# A nanobody against a PRC-barrel domain protein

Target, a PRC-barrel domain containing protein (possibly one domain of it): MQSHASGEHASDNIAQANTQADQTNLSEAQELRSLDEWDYSALYEQGGFRAEQLLEANVFSPQENEIGEMENIVLDQRNQIVTLIAEVGGMWDSGDRHVAIPWDEVEFFEAGIMAPVRQDNVEEYDLFTNVAIDEAYIHKQELERVSRVEEDVSTGPQIWKISDVIDDYASLKGGKGFGYITDALFSSEGIMQAIIINPSNVENGKGGPRAYPFYGYSEGWRPGDSHYLLPYSREDAKELPVFDYEKYDGVLN

Starting nanobody (VHH): QVQLQESGGGSVQAGGSLRLSCVASGSDFSKYPMDWYRQAPGKQRELVAGIKTNGKKHYGDFVKGRFTISRDNAKNTVYLQMDSLKPEDTAVYYCAARRRGGYGRFDIYWGHGTQVTVSS

Computed backbone of the complex, before any changes:
Amino acid sequence: MQSHASGEHASDNIAQANTQADQTNLSEAQELRSLDEWDYSALYEQGGFRAEQLLEANVFSPQENEIGEMENIVLDQRNQIVTLIAEVGGMWDSGDRHVAIPWDEVEFFEAGIMAPVRQDNVEEYDLFTNVAIDEAYIHKQELERVSRVEEDVSTGPQIWKISDVIDDYASLKGGKGFGYITDALFSSEGIMQAIIINPSNVENGKGGPRAYPFYGYSEGWRPGDSHYLLPYSREDAKELPVFDYEKYDGVLN
Amino acid sequence: QVQLQESGGGSVQAGGSLRLSCVASGSDFSKYPMDWYRQAPGKQRELVAGIKTNGKKHYGDFVKGRFTISRDNAKNTVYLQMDSLKPEDTAVYYCAARRRGGYGRFDIYWGHGTQVTVSS
Repeated sequence: MQSHASGEHASDNIAQANTQADQTNLSEAQELRSLDEWDYSALYEQGGFRAEQLLEANVFSPQENEIGEMENIVLDQRNQIVTLIAEVGGMWDSGDRHVAIPWDEVEFFEAGIMAPVRQDNVEEYDLFTNVAIDEAYIHKQELERVSRVEEDVSTGPQIWKISDVIDDYASLKGGKGFGYITDALFSSEGIMQAIIINPSNVENGKGGPRAYPFYGYSEGWRPGDSHYLLPYSREDAKELPVFDYEKYDGVLN
Repeated sequence: QVQLQESGGGSVQAGGSLRLSCVASGSDFSKYPMDWYRQAPGKQRELVAGIKTNGKKHYGDFVKGRFTISRDNAKNTVYLQMDSLKPEDTAVYYCAARRRGGYGRFDIYWGHGTQVTVSS
């Protein structure tokens, strides 16, 4: 896996997790963190970004021409971004196309994201005919079921989309409702490490979005589940400060 | 400027059923996650059910399979089918549309509410 959050720097990482062979080790590696010790500020200082920032990004060709906009983010079972889905080519005679861009081909820069997609090669990235994505990341049958209204359809057994968790309802330890997932935090390498939840039932005016460690597959969550389980008590979950968007706004300059 | 108007409330005996409707106007309904909330006298407003734009549904823990949320985007309407009603379900029920306000916030557009009364 390549690093994609460092901009024009090294976009390649070897983030192939050697833990794929043992799910028990994955669970132990993602032990429940104490919220008293939870600190996501270093993530942002090291080039982390929010899912919403990436999803709102415009997409540029290597010639720095704006060609489209982000649509979705595809992650593997290790919560690593593997593919970006974008809609490009609205200015081309062929009209809009959905493209699948491997994460290691993406670079951040001031105006958005840059990808090696142009009018003359866009068919190599076409979401529904891209052989590379069929063979590497997404089974063709699952990919063909992924359309513009495909939020109702899971991507597959080994991959999922950020839209599978955004706007999901979150429950606390013991099943009590808590709030809605509105965003996620990624490391510069594209590993999802936190979710942002806006509590829906607050007392004494202590509402607002807060960032929590993400426990995805390691805690048994699946994208089709009706609720995301936030494995904390209401008392502990409410004590975190509101996420300071103004401090972290503009990471994608 | 979305406007929401609930209907279908009323009085019913325990064990009975009601179907609430919420019609949206003033904006593209299909772009909003939609929720039902309720508020009994002296209690905080609580989530009853929600439905995402992709049709994925969620329910408050007290619902326990008794209620079903659905939406019809062609009619700009969200529904709440309430079965096996109990006296503790007595409340004013509100339709809500959630719009992202940026920076993890929601703008919530509330309906005026409809009264549901369940007598034992």

The site on the target centres on the strand residues D167, D168, Y169, Y180 and T182. Around them lie a helical stretch at S163–D164, a loop from P223 to H227, and a patch that includes N198, N201, P209 and Y245. The surface mixes acidic side chains with tyrosines and other polar groups.

All structures and binding effects here come from computation, with nothing measured. Each candidate carries substitutions in the nanobody and is compared with the working design, the best one so far. Numbering runs sequentially along each chain and follows no antibody scheme.

## The charged centre of the site

R98→K, in CDR3, makes predicted binding much weaker. In the starting design, R98 forms a salt bridge with the target's D167 and rests against its Y180. With lysine, no reliable pose emerges. The charge is unchanged, so arginine's reach and its flat guanidinium group may be what matter here.

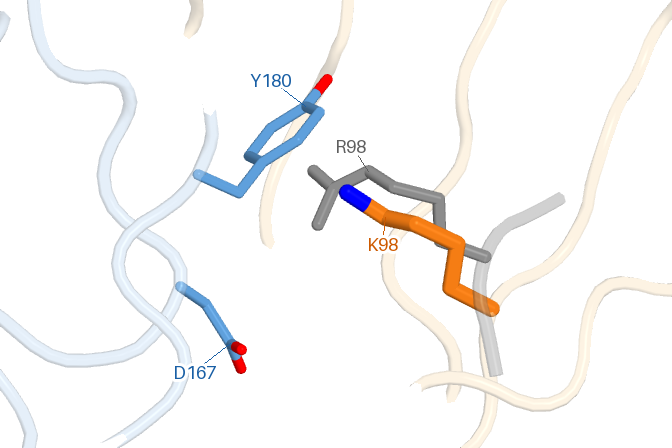
R98→K near the target's D167 and Y180, with the old side chain gray, the new one orange and target residues blue. The close-ups each come from a single predicted structure, whose polar contacts are dashed; only those that persist from model to model count as bonds in the text.

D35→R, in CDR1, gives a poorer predicted binder. The aspartate hydrogen bonds to the target's Y180, whereas the arginine candidate cannot be placed with confidence. A long, positive donor is probably ill suited to a spot held by a short acceptor, even on an acidic target.

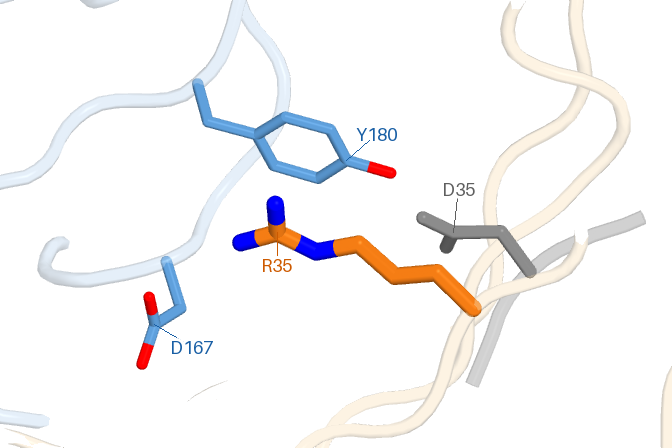
D35→R beside the target's D167 and Y180.

Pairing K57→R in CDR2 with R98→K has a strongly negative predicted effect. K57 only grazes the target's S226, while R98 holds D167 and Y180, and the modelled complex again becomes uncertain. Since R98→K does comparable harm alone, this says little about arginine at 57.

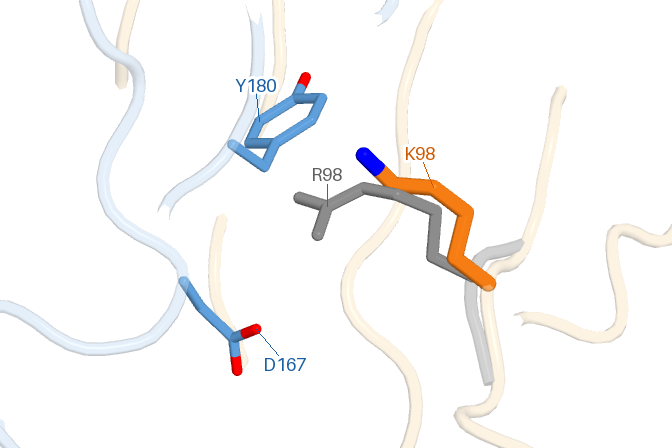
R98→K near the target's D167 and Y180, with the variant laid onto the earlier design's pose.

With K56→E in CDR2, predicted binding is far weaker. The lysine makes a salt bridge with the target's D168 and hydrogen bonds to the backbone of its P223 and D225. Glutamate yields no dependable pose, plausibly because it cannot donate those bonds and brings negative charge into an acidic pocket. The starting sequence remains the working design.

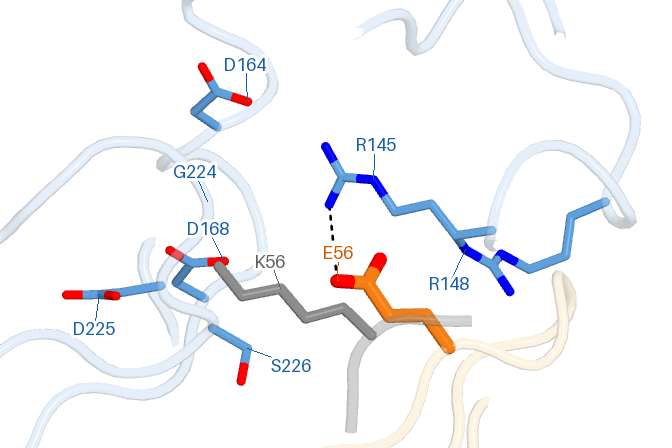
K56→E among target residues including D164, D168, D225 and S226.

## The CDR3 rim and the face over D167, Y169 and Y180

R105→Y, in CDR3, makes predicted binding stronger. The arginine hardly reaches the target's N198, but the tyrosine lies against its G208 and P209. An aromatic ring suits a glycine-proline surface, which may outweigh the loss of a hydrogen bond from the nanobody's R100 to the target's T182 backbone. Y105 joins the working design.

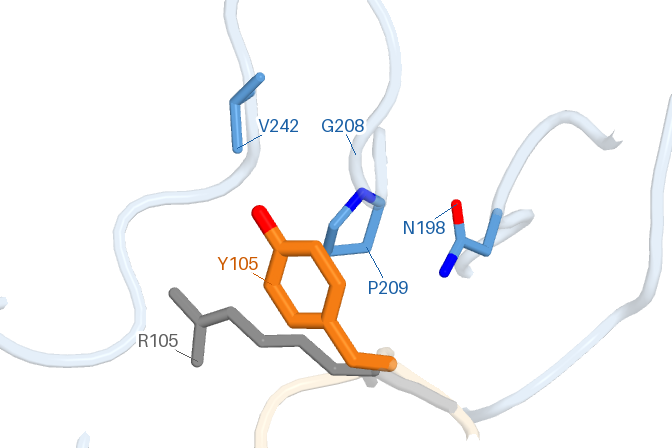
R105→Y with the target's N198, G208, P209 and V242.

P33→H in CDR1 and H58→N in CDR2 together have a positive predicted effect. Where proline scarcely meets the target's D167, histidine presses against it and forms a hydrogen bond. At 58, histidine's bond to the target's Y180 gives way to asparagine's bonds to the backbone of Y169 and S226. The nanobody's Y37 now bonds to Y180, and its R98 to the D167 backbone. The richer polar network probably explains the gain, though neither substitution can be credited alone. Both are carried forward.

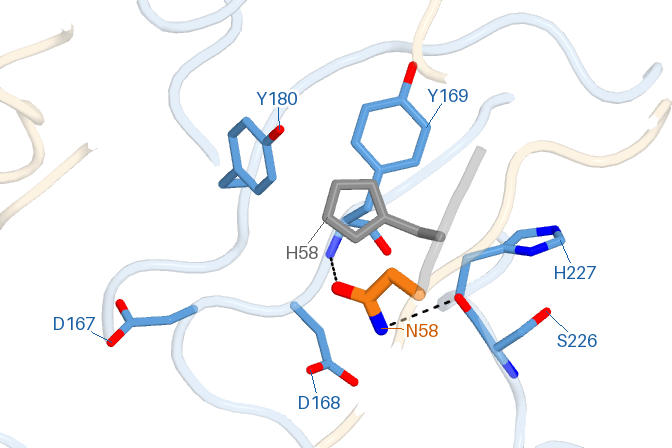
H58→N with target residues including D168, Y169, Y180 and S226.

The D35→Y candidate scores far below the working design in predicted binding. In place of the aspartate's hydrogen bond to the target's Y180, there is no trustworthy pose to inspect. Taken with the arginine result, this suggests little room for a large side chain at 35.

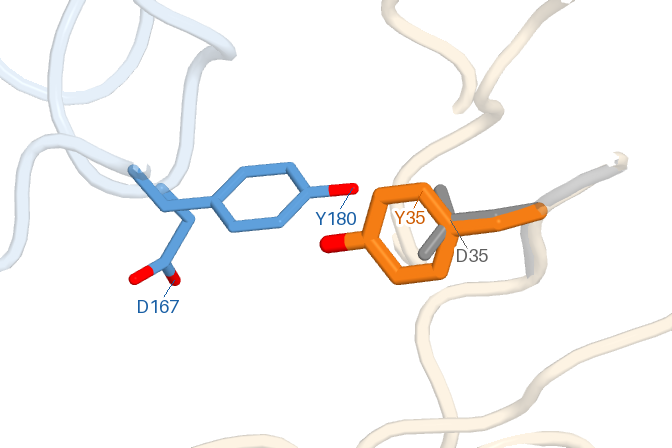
D35→Y near the target's D167 and Y180, with the variant laid onto the earlier design's pose.

## The acidic pocket beside CDR2

K56→L with K57→T produces a much poorer predicted binder. K56 bridges to the target's D168 and bonds to the backbone of its D164, P223 and D225, while leucine merely brushes D164. Position 57 stays marginal with either residue, and the nanobody's N58 loses its bond to the target's S226. The missing lysine amine is the likelier cause, although the pair does not separate the two effects.

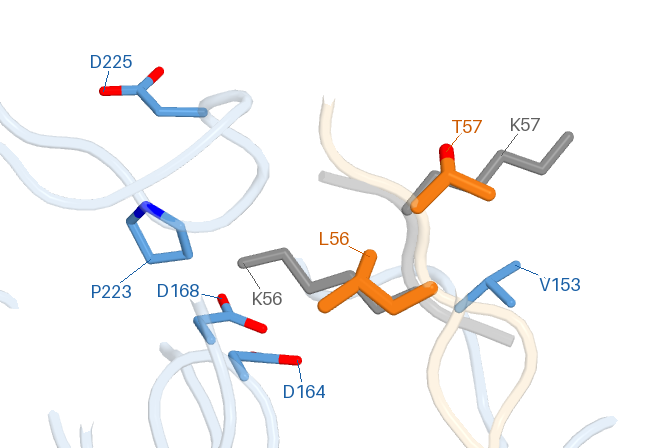
K56→L and K57→T with target residues including D164, D168, P223 and D225.

## CDR3 against Y180 and T182

Predicted binding is stronger with F106→Y. Phenylalanine sits against the target's D167, Y180 and T182. Tyrosine keeps that packing and adds a side-chain hydrogen bond to D167, while its backbone bonds to the target's N201. The hydroxyl appears to supply a polar partner without sacrificing the ring's fit, and Y106 enters the working design.

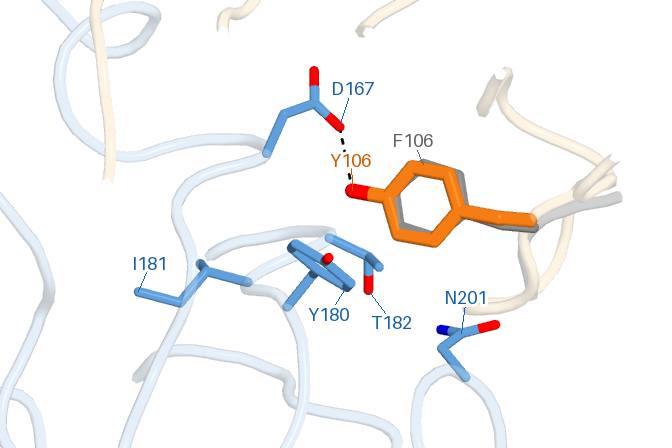
F106→Y with the target's D167, Y180, I181, T182 and N201.

Y106→L has a negative predicted effect. Leucine still contacts the target's Y180 and T182 and also reaches N198, but the bonds to D167 and N201 disappear. Hydrophobic packing alone seems to do only part of the tyrosine's job.

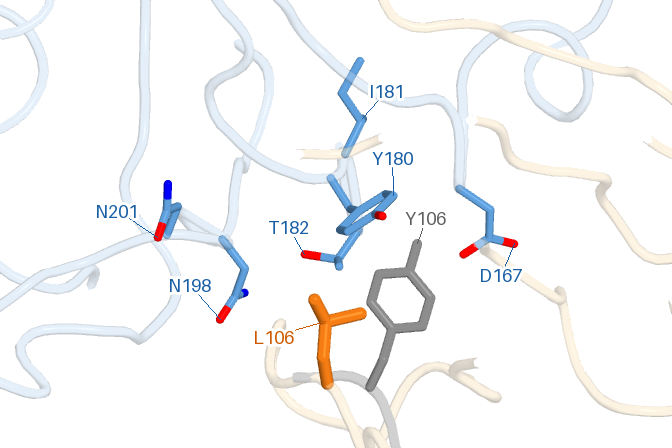
Y106→L with target residues including D167, Y180, T182 and N198.

Y106→N leaves predicted binding much weaker. Asparagine keeps no stable contact with the target, the nanobody shifts, and its K52, N54 and K56 lose bonds to the target backbone at S163 and D164. A small polar group apparently cannot fill the space that the ring, or even leucine, occupies.

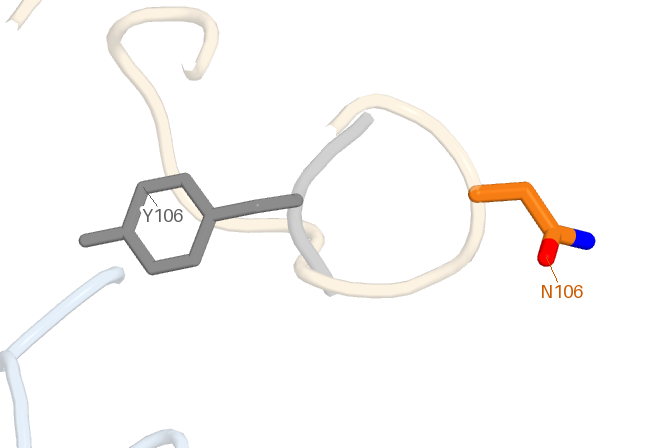
Y106→N with the old binder laid onto the new pose, where no target residue is close enough to be drawn.

## The flanks at S163 and Y245

The N54→Y candidate, changed in CDR2, is a poorer predicted binder. Asparagine hydrogen bonds to the backbone of the target's S163, whereas tyrosine only leans on that residue. A bond from the nanobody's Y59 backbone to the target's H227 also goes. The extra bulk seems not to repay the lost polar contacts.

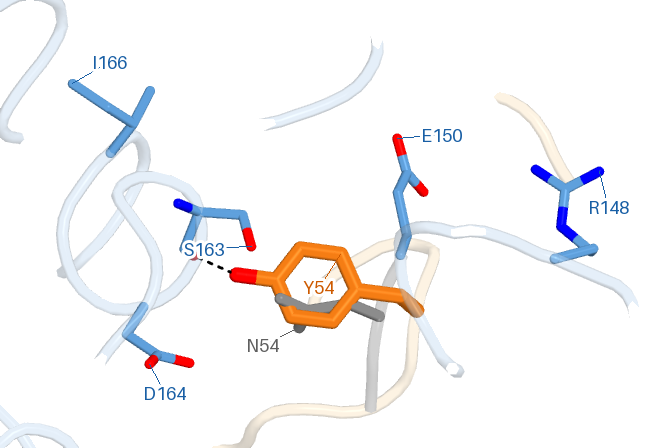
N54→Y with target residues including S163, D164 and I166.

Y103→F, in CDR3, leaves predicted binding about the same. Both rings rest on the target's Y245, so the hydroxyl appears dispensable here, unlike its useful role at 106. The working design retains Y103.

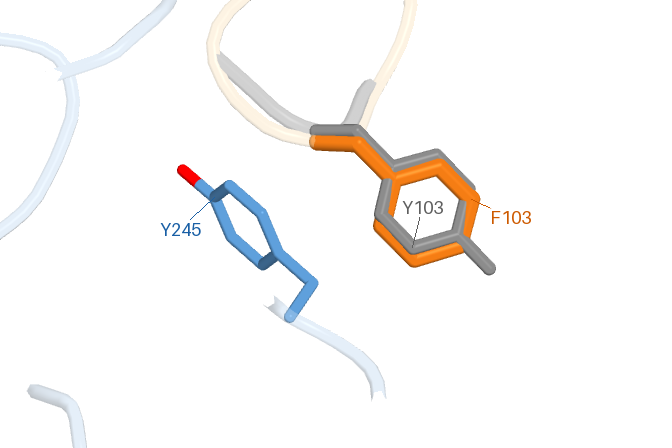
Y103→F against the target's Y245.

For G104→H, the predicted effect is strongly negative. The glycine backbone hydrogen bonds to the target's N198, N201 and Y245. Histidine gives up those bonds and only packs against Y245, and the nanobody's N58 and Y59 lose bonds as well. Having no side chain probably lets CDR3 bring its backbone close to this patch.

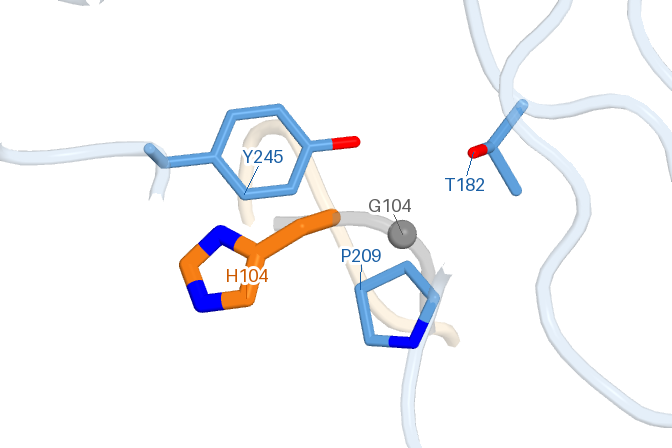
G104→H with the target's T182, P209 and Y245.

## CDR2 and its neighbours across the site

K56→P combined with Y103→D scores far below the working design in predicted binding. Proline retains none of the lysine's hold on the target's D168 and nearby backbone. Aspartate leaves the target's Y245 and only skims G208, and the pose moves. Contacts go on both sides of the site, so the loss cannot be assigned to either substitution.

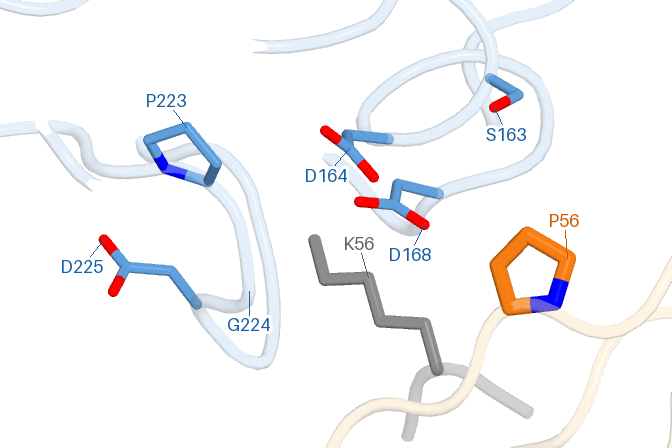
K56→P with target residues including D164, D168, P223 and D225.

Predicted binding is much weaker when D35→E accompanies Y59→F in CDR2. Glutamate still bonds to the target's Y180, but the nanobody's Y37 no longer does. Y59 packs against the target's S226 and uses its backbone to bond to S226 and H227, while F59 has only a faint contact with H227. Removing a hydroxyl does not directly explain lost backbone bonds. Either substitution may disturb the fit, and the contacts do not show which.

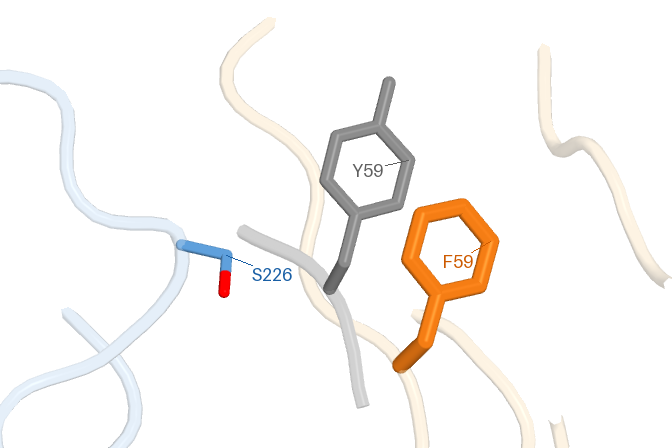
Y59→F near the target's S226.

## CDR3 between D167 and Y245

G104→L with Y106→R gives a far poorer predicted binder. Neither new residue maintains contact with the target, so the glycine's backbone bonds and the tyrosine's packing and bond to the target's D167 all vanish as the pose shifts. This fits the earlier sensitivity of both positions, without showing each one's share.

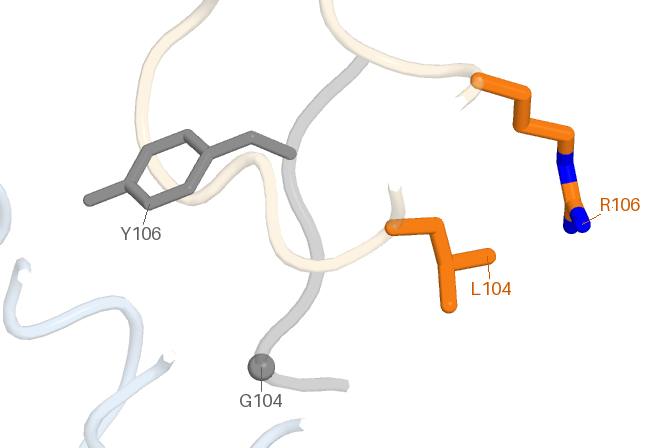
Y106→R and G104→L with the old binder laid onto the new pose, where no target residue is close enough to be drawn.

## What the target wants from a binder

The best design carries P33→H, H58→N, R105→Y and F106→Y. Its predicted binding is much stronger than that of the start, and its interface is modelled with confidence.

Final nanobody: QVQLQESGGGSVQAGGSLRLSCVASGSDFSKYHMDWYRQAPGKQRELVAGIKTNGKKNYGDFVKGRFTISRDNAKNTVYLQMDSLKPEDTAVYYCAARRRGGYGYYDIYWGHGTQVTVSS

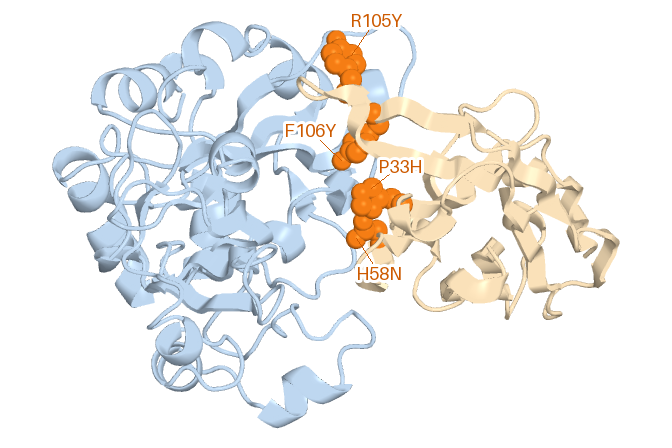
The whole final complex, with the target pale blue, the binder pale orange and the side chains that differ from the start as orange spheres.

The predictions favor a binder that meets the target's D167 and D168 with positive charges and hydrogen-bond donors. Arginine at 98 and lysine at 56 appear central, and the untested K52 and R100 add salt bridges. The short D35 suits the target's Y180, and N54 suits its S163 backbone. H33 and N58 are favored as a pair.

In CDR3, the predictions favor tyrosine or phenylalanine at 103 against the target's Y245, glycine at 104 for a close backbone approach, and tyrosine at 105 by the target's P209. Position 106 does best with tyrosine, which both packs and bonds to the target's D167.

They argue against bulk at 35, 54 or 104, losing the positive charge at 56, and replacing the ring at 106. Charge alone is a poor guide on this acidic surface: lysine does not stand in for R98, and arginine at 35 is predicted to weaken binding.